This handout follows an antibody Fv against the Cupin 2 conserved barrel domain-containing protein from Rhodospirillales.

Target sequence: MQADLSAAETAYREKARQDGFSDPVEKMVEADRFNAVHTHEETLFLFIQAGQLTVDKADGQVVGTPGKTITVAAGLDHTERAGPEGAMILVSRR

Starting design, heavy chain (H:) and light chain (L:), each numbered sequentially: VH: EVKLEESGGGLVQAGGSMKLSCVASGFTLSKYWMNWVRQSPEKGLEWVAEILSEDVDGATHYAESVKGRFSISRDDSRSTVYLQMNNLRAEDTGIYYCTRRSLNPGSEMDYWGQGTSVTVSS VL: DIVLTQSPASLAVSPGQRATISCRPSESVKIGGIYFLNWFQQKPGQPPKLLIYAASKLASGVPARFTGSGSGTDFSLNIHPMEEDDIAMYFCQQLVSHPHTFGGGTKLEIK

The predicted pose of the binder on its target:
């Protein structure tokens, strides 16, 4: 439901602000995009607006569907894969 | 057809600076993650720095031994990767290779340049 | 840092025989079903040349007598049959985490 997704996005933005993350930036990830293992110097706090983004780590997998958040800790080795329709996401950093 | 060509090495005094270049041909540099790896008899192969493609935030990463002294950068319009080396030390002596990470899921270092020699005298 | 322990440091093998080189990472090199472990060959005066990637996949243009295998923290490079052209240093490498690290190398010689 659009209303449920809108409420989830509002909660994400509030939590990002409360936890000291930057203002979220929209990012489009193309269909089936795969990023091999890498890290970020900042912690990423993601919100899935549309599509799917899957993050694999040494200790497991997180499948991000619309309305879900994903946190990738600074320095954490991971891979990313977008689903067959890509992903629209919000990215905030700390 | 894929070719990486390093240049800019030579003899430099400790405390000095040097900038290495790596010119890429036969592929579209902007799609690839790029690395510098050095080699010396004492330490063998040692990863130095990595720069990701811009569409994965262009992040840079450095070995602890060079952090704060070295800076990796890319100019995709010139198909060139750079390594700026400051405050050089004797232990930075070695052959510096530019290498490309493939687009395969394993992102392996599939092509290497011939290397450029850096000698840091005390 | 992930330390890659290679053994033996030096190995002499007769032509036609089998050479086996071991690489043991100090930590897992696997994420998302992919082993980020590679093998390189290096001859004097040349850059490293990729032989095997993702633990077991043969790089383009590399003869099938090179095979990679292993799982967990125990990997090997096998060369069979050994040829004189295979005299070189061999290195394993992990790309699963920063810093990316290499094994100490194995010198392969003709017996």
């Amino acid at each position: 439901m659009q209303a449920d997704l809108s409420a989830a996005e509002t909660a994400y933005r509030e939590k990002a602000r409360q936890d000291g993350f930057s203002d979220p930036v929209e990012k489009m990830v193309e269909a089936d995009r795969f990023n091999a293992v890498h890290t970020h110097e900042e912690t990423l706090f993601l919100f899935i607006q549309a599509g799917q983004l899957t993050v694999d780590k040494a200790d497991g997998q997180v499948v991000g569907t619309p309305g879900k958040t994903i946190t990738v800790a600074a320095g954490l080795d991971h891979t990313e894969r977008a689903g067959p329709e890509g992903a629209m996401i919000l990215v905030s950093r700390r | 057809e894929v070719k990486l060509e390093e240049s800019g090495g030579g003899l430099v005094q400790a405390g000095g600076s040097m900038k290495l270049s790596c010119v890429a041909s036969g592929f579209t540099l902007s799609k690839y993650w790029m690395n510098w790896v050095r080699q010396s008899p004492e330490k063998g192969l040692e990863w130095v720095a990595e720069i990701l493609s811009e569409d994965v935030d262009g992040a840079t990463h450095y070995a602890e031994s060079v952090k704060g002294r070295f800076s990796i950068s890319r100019d995709d319009s010139r198909s060139t990767v750079y390594l700026q080396m400051n405050n050089l030390r004797a232990e930075d002596t070695g052959i510096y290779y530019c290498t490309r990470r493939s687009l395969n899921p394993g992102s392996e270092m599939d092509y290497w340049g011939q290397g450029t020699s850096v000698t840091v005298s005390s | 840092d992930i330390v890659l322990t290679q053994s033996p440091a030096s190995l002499a093998v007769s032509p036609g025989q089998r050479a086996t080189i071991s690489c043991r990472p100090s930590e897992s090199v696997k994420i998302g079903g992919i082993y980020f472990l590679n093998w390189f060959q290096q001859k004097p005066g040349q850059p490293p040349k990729l032989l095997i990637y993702a633990a077991s996949k043969l790089a383009s243009g590399v003869p099938a007598r090179f095979t990679g295998s292993g799982s967990g923290t125990d990997f090997s490079l096998n060369i069979h049959p050994m040829e004189e052209d295979d005299i070189a240093m061999y290195f394993c490498q992990q790309l699963v985490s920063h810093p990316h690290t290499f094994g100490g190398g194995t010198k392969l010689e003709i017996k």

Nothing here has been tested in the lab: a model computes the structures and predicts every effect on binding, so whether any design really binds is unknown.

Step 1. What does H:K31D do? H:K31 sits in CDR-H1 and makes no steady contact with the target. The mutation swaps a long positive side chain for a short negative one.

Prediction: affinity is expected to stay about the same, and the current lead remains the starting design. H:D31 finds no steady contact either. With nothing gained or lost at this position, the charge swap probably has little to act on.

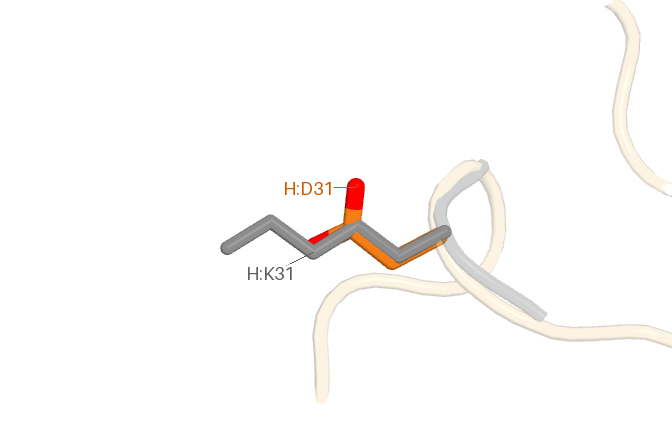
Close-up of H:K31D, old side chain gray and new one orange; target residues are blue in these views, but none is close enough to be drawn here. The close-ups each come from a single predicted structure, whose polar contacts are dashed; the text follows the consensus of the predictions, so the two can differ.

Step 2. What does H:D57N do? H:D57, in CDR-H2, hydrogen-bonds to the target's H40 and forms a salt bridge with its R93. Asparagine is similar in size but carries no charge.

Prediction: the mutant ranks worse, so the current lead is kept. H:N57 has only a marginal contact with R93, and neighbouring H:V56 loses its packing on H38. The likely reason is the missing negative charge, without which no salt bridge to R93 can form.

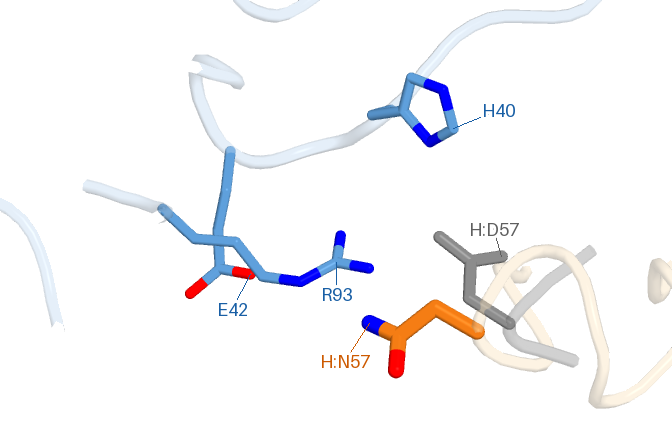
Close-up of H:D57N with the target's H40, E42 and R93.

Step 3. What does L:G32L do? L:G32 lies in CDR-L1, just within reach of the target's D56. Leucine puts a sizeable nonpolar side chain where there was none.

Prediction: the mutation is expected to reduce affinity greatly, and the current lead stands. The model cannot place L:L32 with confidence, so there are no new contacts to interpret. Leucine's bulk may be hard to fit here, but that is only a guess.

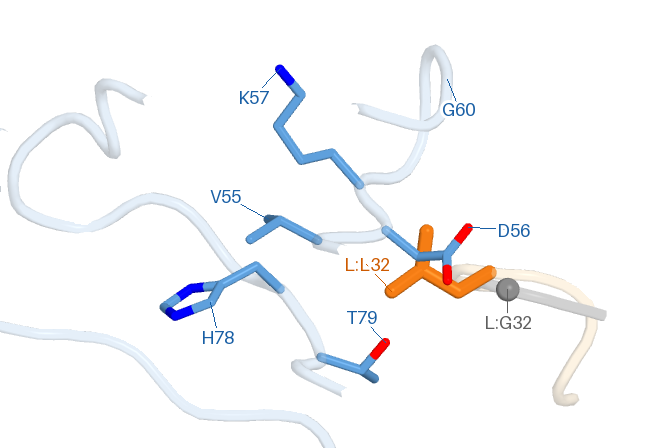
Close-up of L:G32L, laid onto the earlier design's pose, with the target's V55, D56, K57, G60, H78 and T79.

Step 4. What does L:I31F do? L:I31, also in CDR-L1, packs against the target's D56, K57, A58 and D77. Phenylalanine is nonpolar too, but larger and aromatic.

Prediction: the complex is predicted to be strongly stabilized, and this design becomes the current lead. L:F31 keeps all four contacts and adds V37, H78 and T79. On the heavy chain, H:K31 now forms a salt bridge with E30 and a backbone hydrogen bond to R33, while H:S53 hydrogen-bonds to R33. The larger aromatic surface probably helps by covering more of the target.

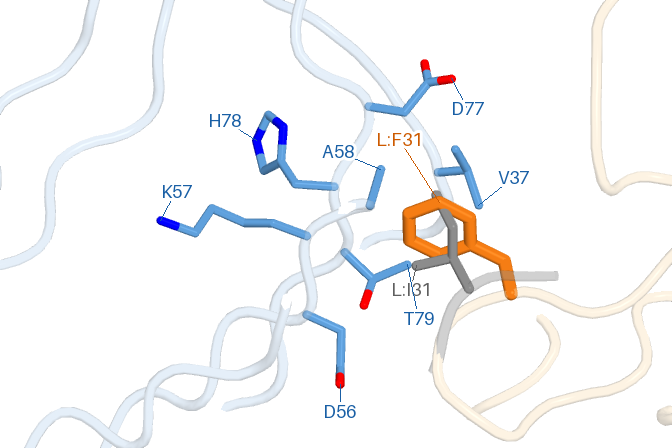
Close-up of L:I31F with the target's V37, D56, K57, A58, D77, H78 and T79.

Step 5. What does L:V96A do? L:V96 is in CDR-L3 and only grazes the target's V37. Alanine is a smaller nonpolar residue.

Prediction: the modelled interaction gets much weaker, and the mutation is dropped. L:A96 still only grazes V37. Elsewhere, L:F36 gains packing on A36, while L:F31 loses A58 and H:K31 loses its salt bridge with E30. These modest shifts don't explain so large a fall.

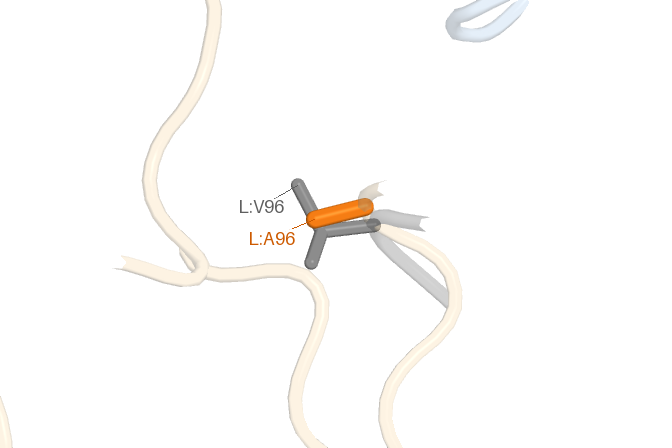
Close-up of L:V96A, with no target residue close enough to be drawn.

Step 6. What does H:K31D do in the current lead? Here H:K31 packs against the target's E30, forms a salt bridge with it, and makes a backbone hydrogen bond to R33.

Prediction: the mutant ranks level with the current lead, which is not replaced. H:D31 places a negative charge near the negative E30, yet keeps the backbone hydrogen bond to R33, and H:V56 gains packing on H40. The salt bridge with E30 therefore seems to contribute little to the predicted affinity.

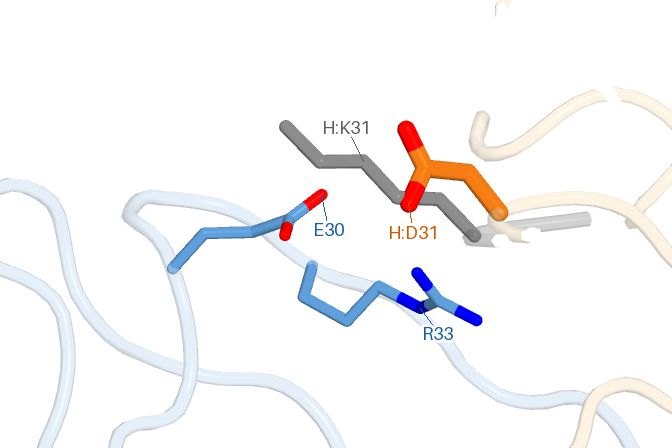
Close-up of H:K31D in the current lead with the target's E30 and R33.

Step 7. What does L:G32P do? L:G32 still has only a slight contact with the target's D56. Proline adds a compact, rigid ring.

Prediction: no real change in affinity is expected, and the current lead stays. L:P32 packs on D56, but L:F31 gives up its own packing there and H:K31 loses its salt bridge with E30. The new contact probably just replaces an old one.

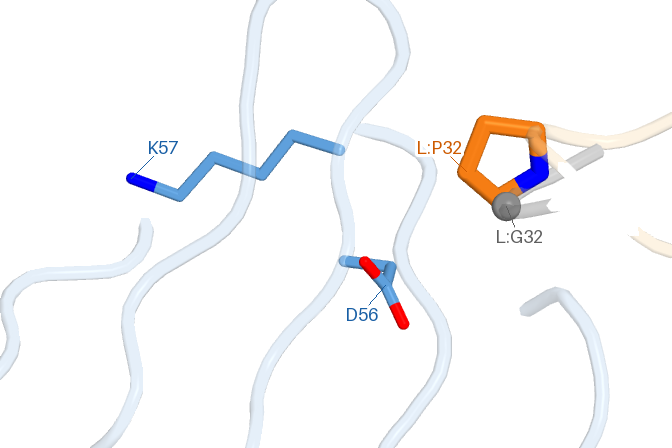
Close-up of L:G32P with the target's D56 and K57.

Step 8. What does H:D57F do? H:D57 hydrogen-bonds to the target's H40 and pairs with R93 in a salt bridge. Phenylalanine exchanges that charge for a large aromatic ring.

Prediction: predicted affinity falls, and the mutation is not carried forward. H:F57 packs on K27, H40, L44, V91 and R93, while H:V56 gains H40 and L:F36 gains A36. All this extra packing does not make up the difference, perhaps because the negative charge facing R93 is gone.

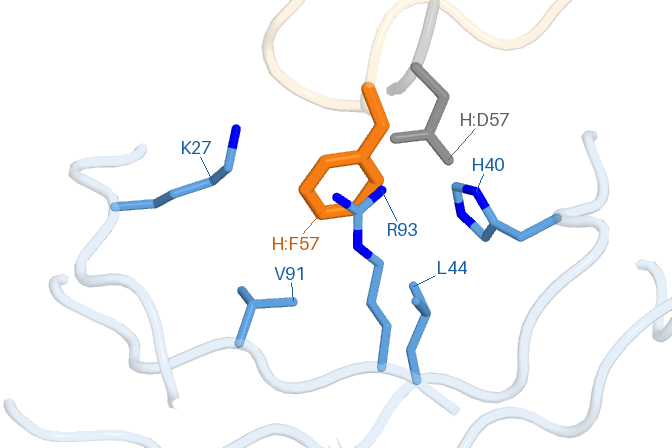
Close-up of H:D57F with the target's K27, H40, L44, V91 and R93.

Step 9. What does H:K31W do? H:K31 has its salt bridge and packing with the target's E30, plus the backbone hydrogen bond to R33. Tryptophan is large, aromatic and uncharged.

Prediction: the modelled interaction is neither clearly stronger nor weaker, so the current lead holds. H:W31 loses the E30 contacts but keeps the backbone hydrogen bond to R33. That bond does not depend on the side chain's charge, which may be why the position is so tolerant.

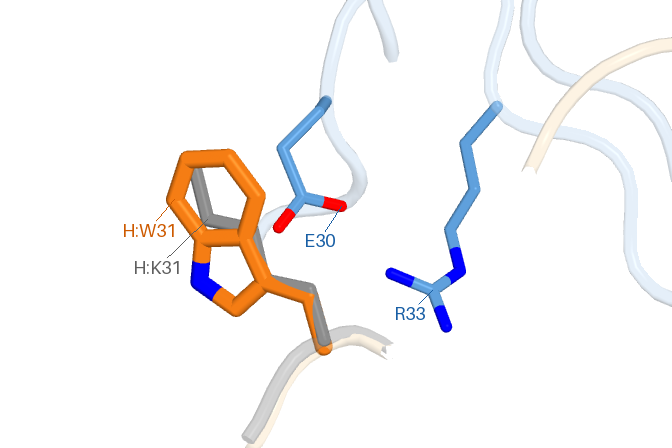
Close-up of H:K31W with the target's E30 and R33.

Step 10. What does H:V56Y do? H:V56, in CDR-H2, packs on the target's H38. Tyrosine is much bigger and ends in a polar hydroxyl group.

Prediction: the complex is predicted to be strongly destabilized, and the current lead is unchanged. The model finds no trustworthy placement for H:Y56, so its contacts cannot be read. The side chain may simply be too large for this spot.

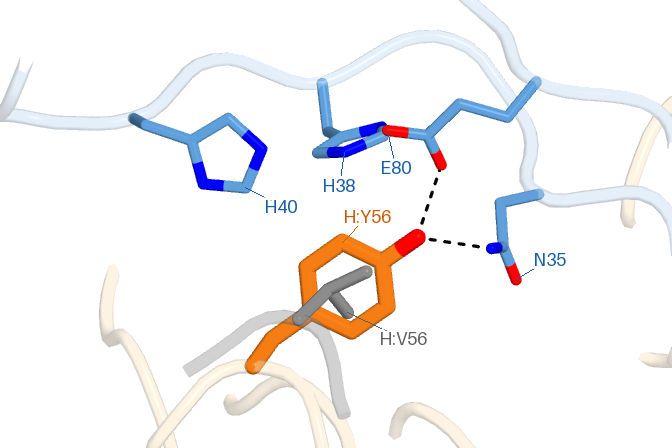
Close-up of H:V56Y with the target's N35, H38, H40 and E80.

Step 11. What does L:F31N do? L:F31 packs on seven target residues: V37, D56, K57, A58, D77, H78 and T79. Asparagine is small and polar.

Prediction: this mutant ranks far worse, and L:F31 stays in the current lead. L:N31 touches only T79, by packing and a hydrogen bond. The heavy-chain contacts of H:K31 with E30 and R33, and of H:S53 with R33, vanish too, although H:H61 gains hydrogen bonds to T39. A small polar side chain probably cannot replace the broad aromatic packing.

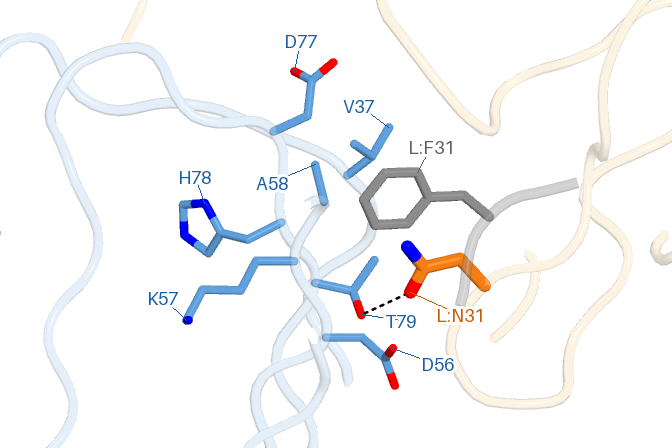
Close-up of L:F31N with the target's V37, D56, K57, A58, D77, H78 and T79.

Step 12. What does H:L103D do? H:L103, in CDR-H3, packs on the target's R33 and shares a backbone-to-backbone hydrogen bond with F34. Aspartate is shorter and negatively charged.

Prediction: the mutation is expected to reduce affinity, and the current lead is retained. H:D103 keeps no steady contact, not even with the positive R33, and H:P105 loses its packing on F34. Losing leucine's nonpolar surface is a plausible cause.

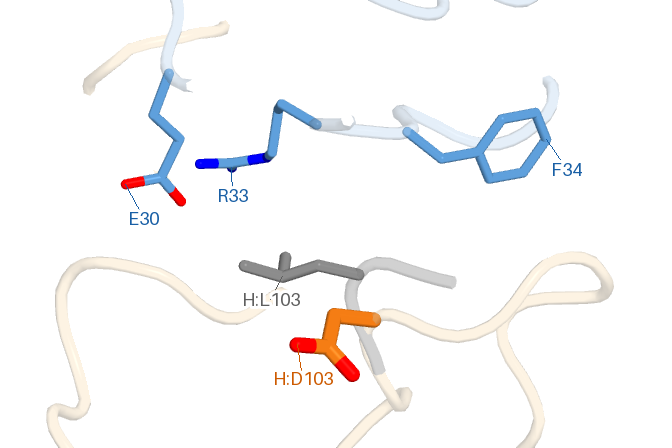
Close-up of H:L103D with the target's E30, R33 and F34.

Step 13. What does H:V56L do? H:V56 packs on the target's H38. Leucine is also nonpolar, and slightly larger.

Prediction: predicted affinity rises, and this design becomes the current lead, now carrying H:V56L/L:I31F. H:L56 packs on N35 as well as H38. That comes despite the loss of the H:K31 salt bridge with E30 and the approach of H:D55 to the like-charged E80. The modest extra nonpolar reach probably helps.

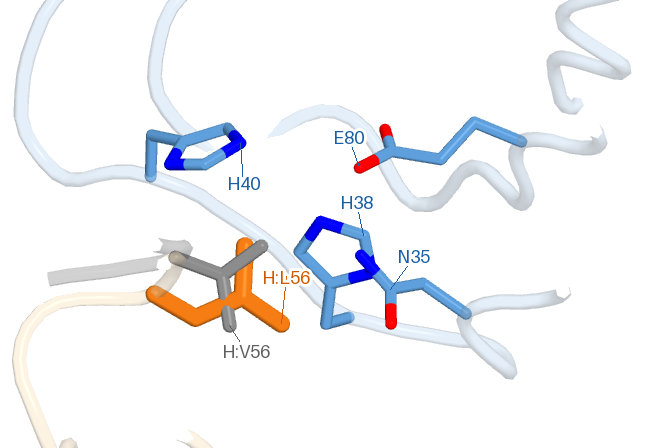
Close-up of H:V56L with the target's N35, H38, H40 and E80.

Step 14. What does L:F31Q do? L:F31 still packs on the same seven target residues. Glutamine is longer than asparagine, but just as polar.

Prediction: the modelled interaction becomes far weaker, and the current lead stays. L:Q31 packs only on V37 and hydrogen-bonds to the backbone of D56. In CDR-H3, H:L103 loses its hydrogen bond with F34, and H:P105 its packing there. Again, a polar side chain seems a poor substitute for an aromatic one.

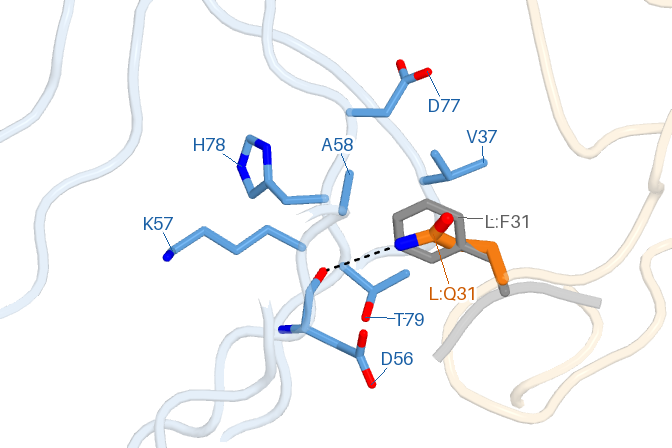
Close-up of L:F31Q with the target's V37, D56, K57, A58, D77, H78 and T79.

Step 15. What does L:F36P do? L:F36, in CDR-L1, packs on the target's F34 and V37. Proline is smaller and not aromatic.

Prediction: a large loss of affinity is expected, so the mutation is set aside. L:P36 has no steady contact, and CDR-H3 loses several of its contacts with F34 and R81. New salt bridges from H:K31 to E30 and H:D57 to K27, plus H:L52 packing on H38, do not compensate. The lost aromatic packing is the likeliest cause.

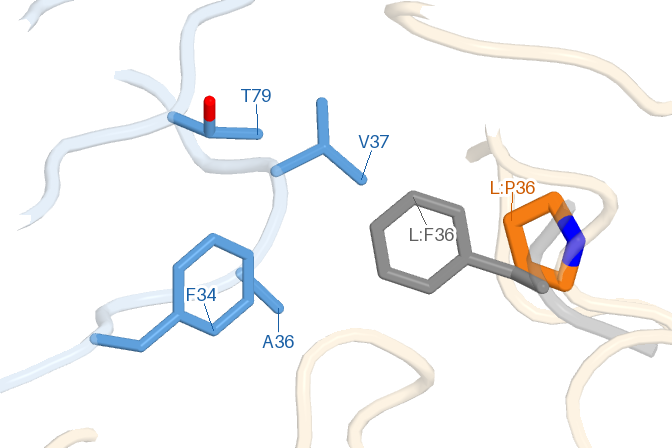
Close-up of L:F36P with the target's F34, A36, V37 and T79.

Step 16. What does H:G106L do? H:G106, in CDR-H3, comes only marginally close to the target's F34. Leucine offers a nonpolar side chain.

Prediction: the mutant ranks about equal, and the current lead is kept. H:L106 packs on F34, and H:P105 gains a backbone hydrogen bond to R81. But H:P105 loses F34, H:L56 loses N35, and H:D55 loses a hydrogen bond to N35. Gains and losses probably cancel.

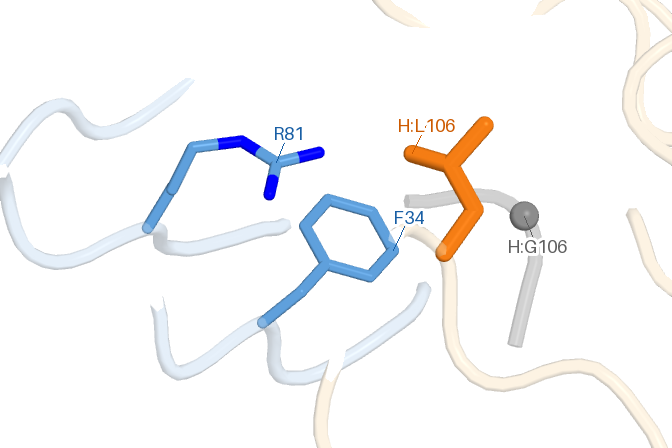
Close-up of H:G106L with the target's F34 and R81.

The overall best is the design from step 13, H:V56L/L:I31F, which is predicted to bind far better than the start.

Final design, heavy and light chains: VH: EVKLEESGGGLVQAGGSMKLSCVASGFTLSKYWMNWVRQSPEKGLEWVAEILSEDLDGATHYAESVKGRFSISRDDSRSTVYLQMNNLRAEDTGIYYCTRRSLNPGSEMDYWGQGTSVTVSS VL: DIVLTQSPASLAVSPGQRATISCRPSESVKFGGIYFLNWFQQKPGQPPKLLIYAASKLASGVPARFTGSGSGTDFSLNIHPMEEDDIAMYFCQQLVSHPHTFGGGTKLEIK

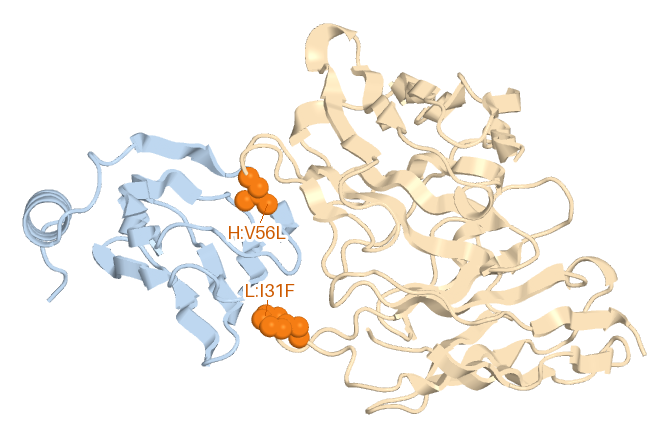
The whole final complex, target pale blue and binder pale orange, with the side chains that differ from the start as orange spheres.

What does this target want from a binder? At L:31, the predictions favor a large aromatic side chain that spreads over V37, D56, K57, A58, D77, H78 and T79; phenylalanine ranks well above isoleucine, and asparagine and glutamine fall far behind it. At L:36 they favor keeping phenylalanine against F34 and V37. At H:56 they favor a mid-sized nonpolar residue: leucine beats valine, while tyrosine does badly. H:103 is better as leucine than as aspartate.

At H:57, the predictions favor aspartate facing R93, since neither a neutral look-alike nor a big aromatic ring matches it. H:D55, which pairs with R33, and H:W33, which packs on N35, A36 and H38, look important too, but no step tests them.

Some positions matter less. H:31 accepts lysine, aspartate or tryptophan, so its salt bridge with E30 is no priority. Leucine at H:106 brings no net gain. L:32 tolerates proline but not leucine, though the two were tried in different leads. L:V96 is best left alone, for reasons the contacts don't show. Above all, the predictions advise against polar side chains at L:31 and against judging a mutation by its new contacts alone.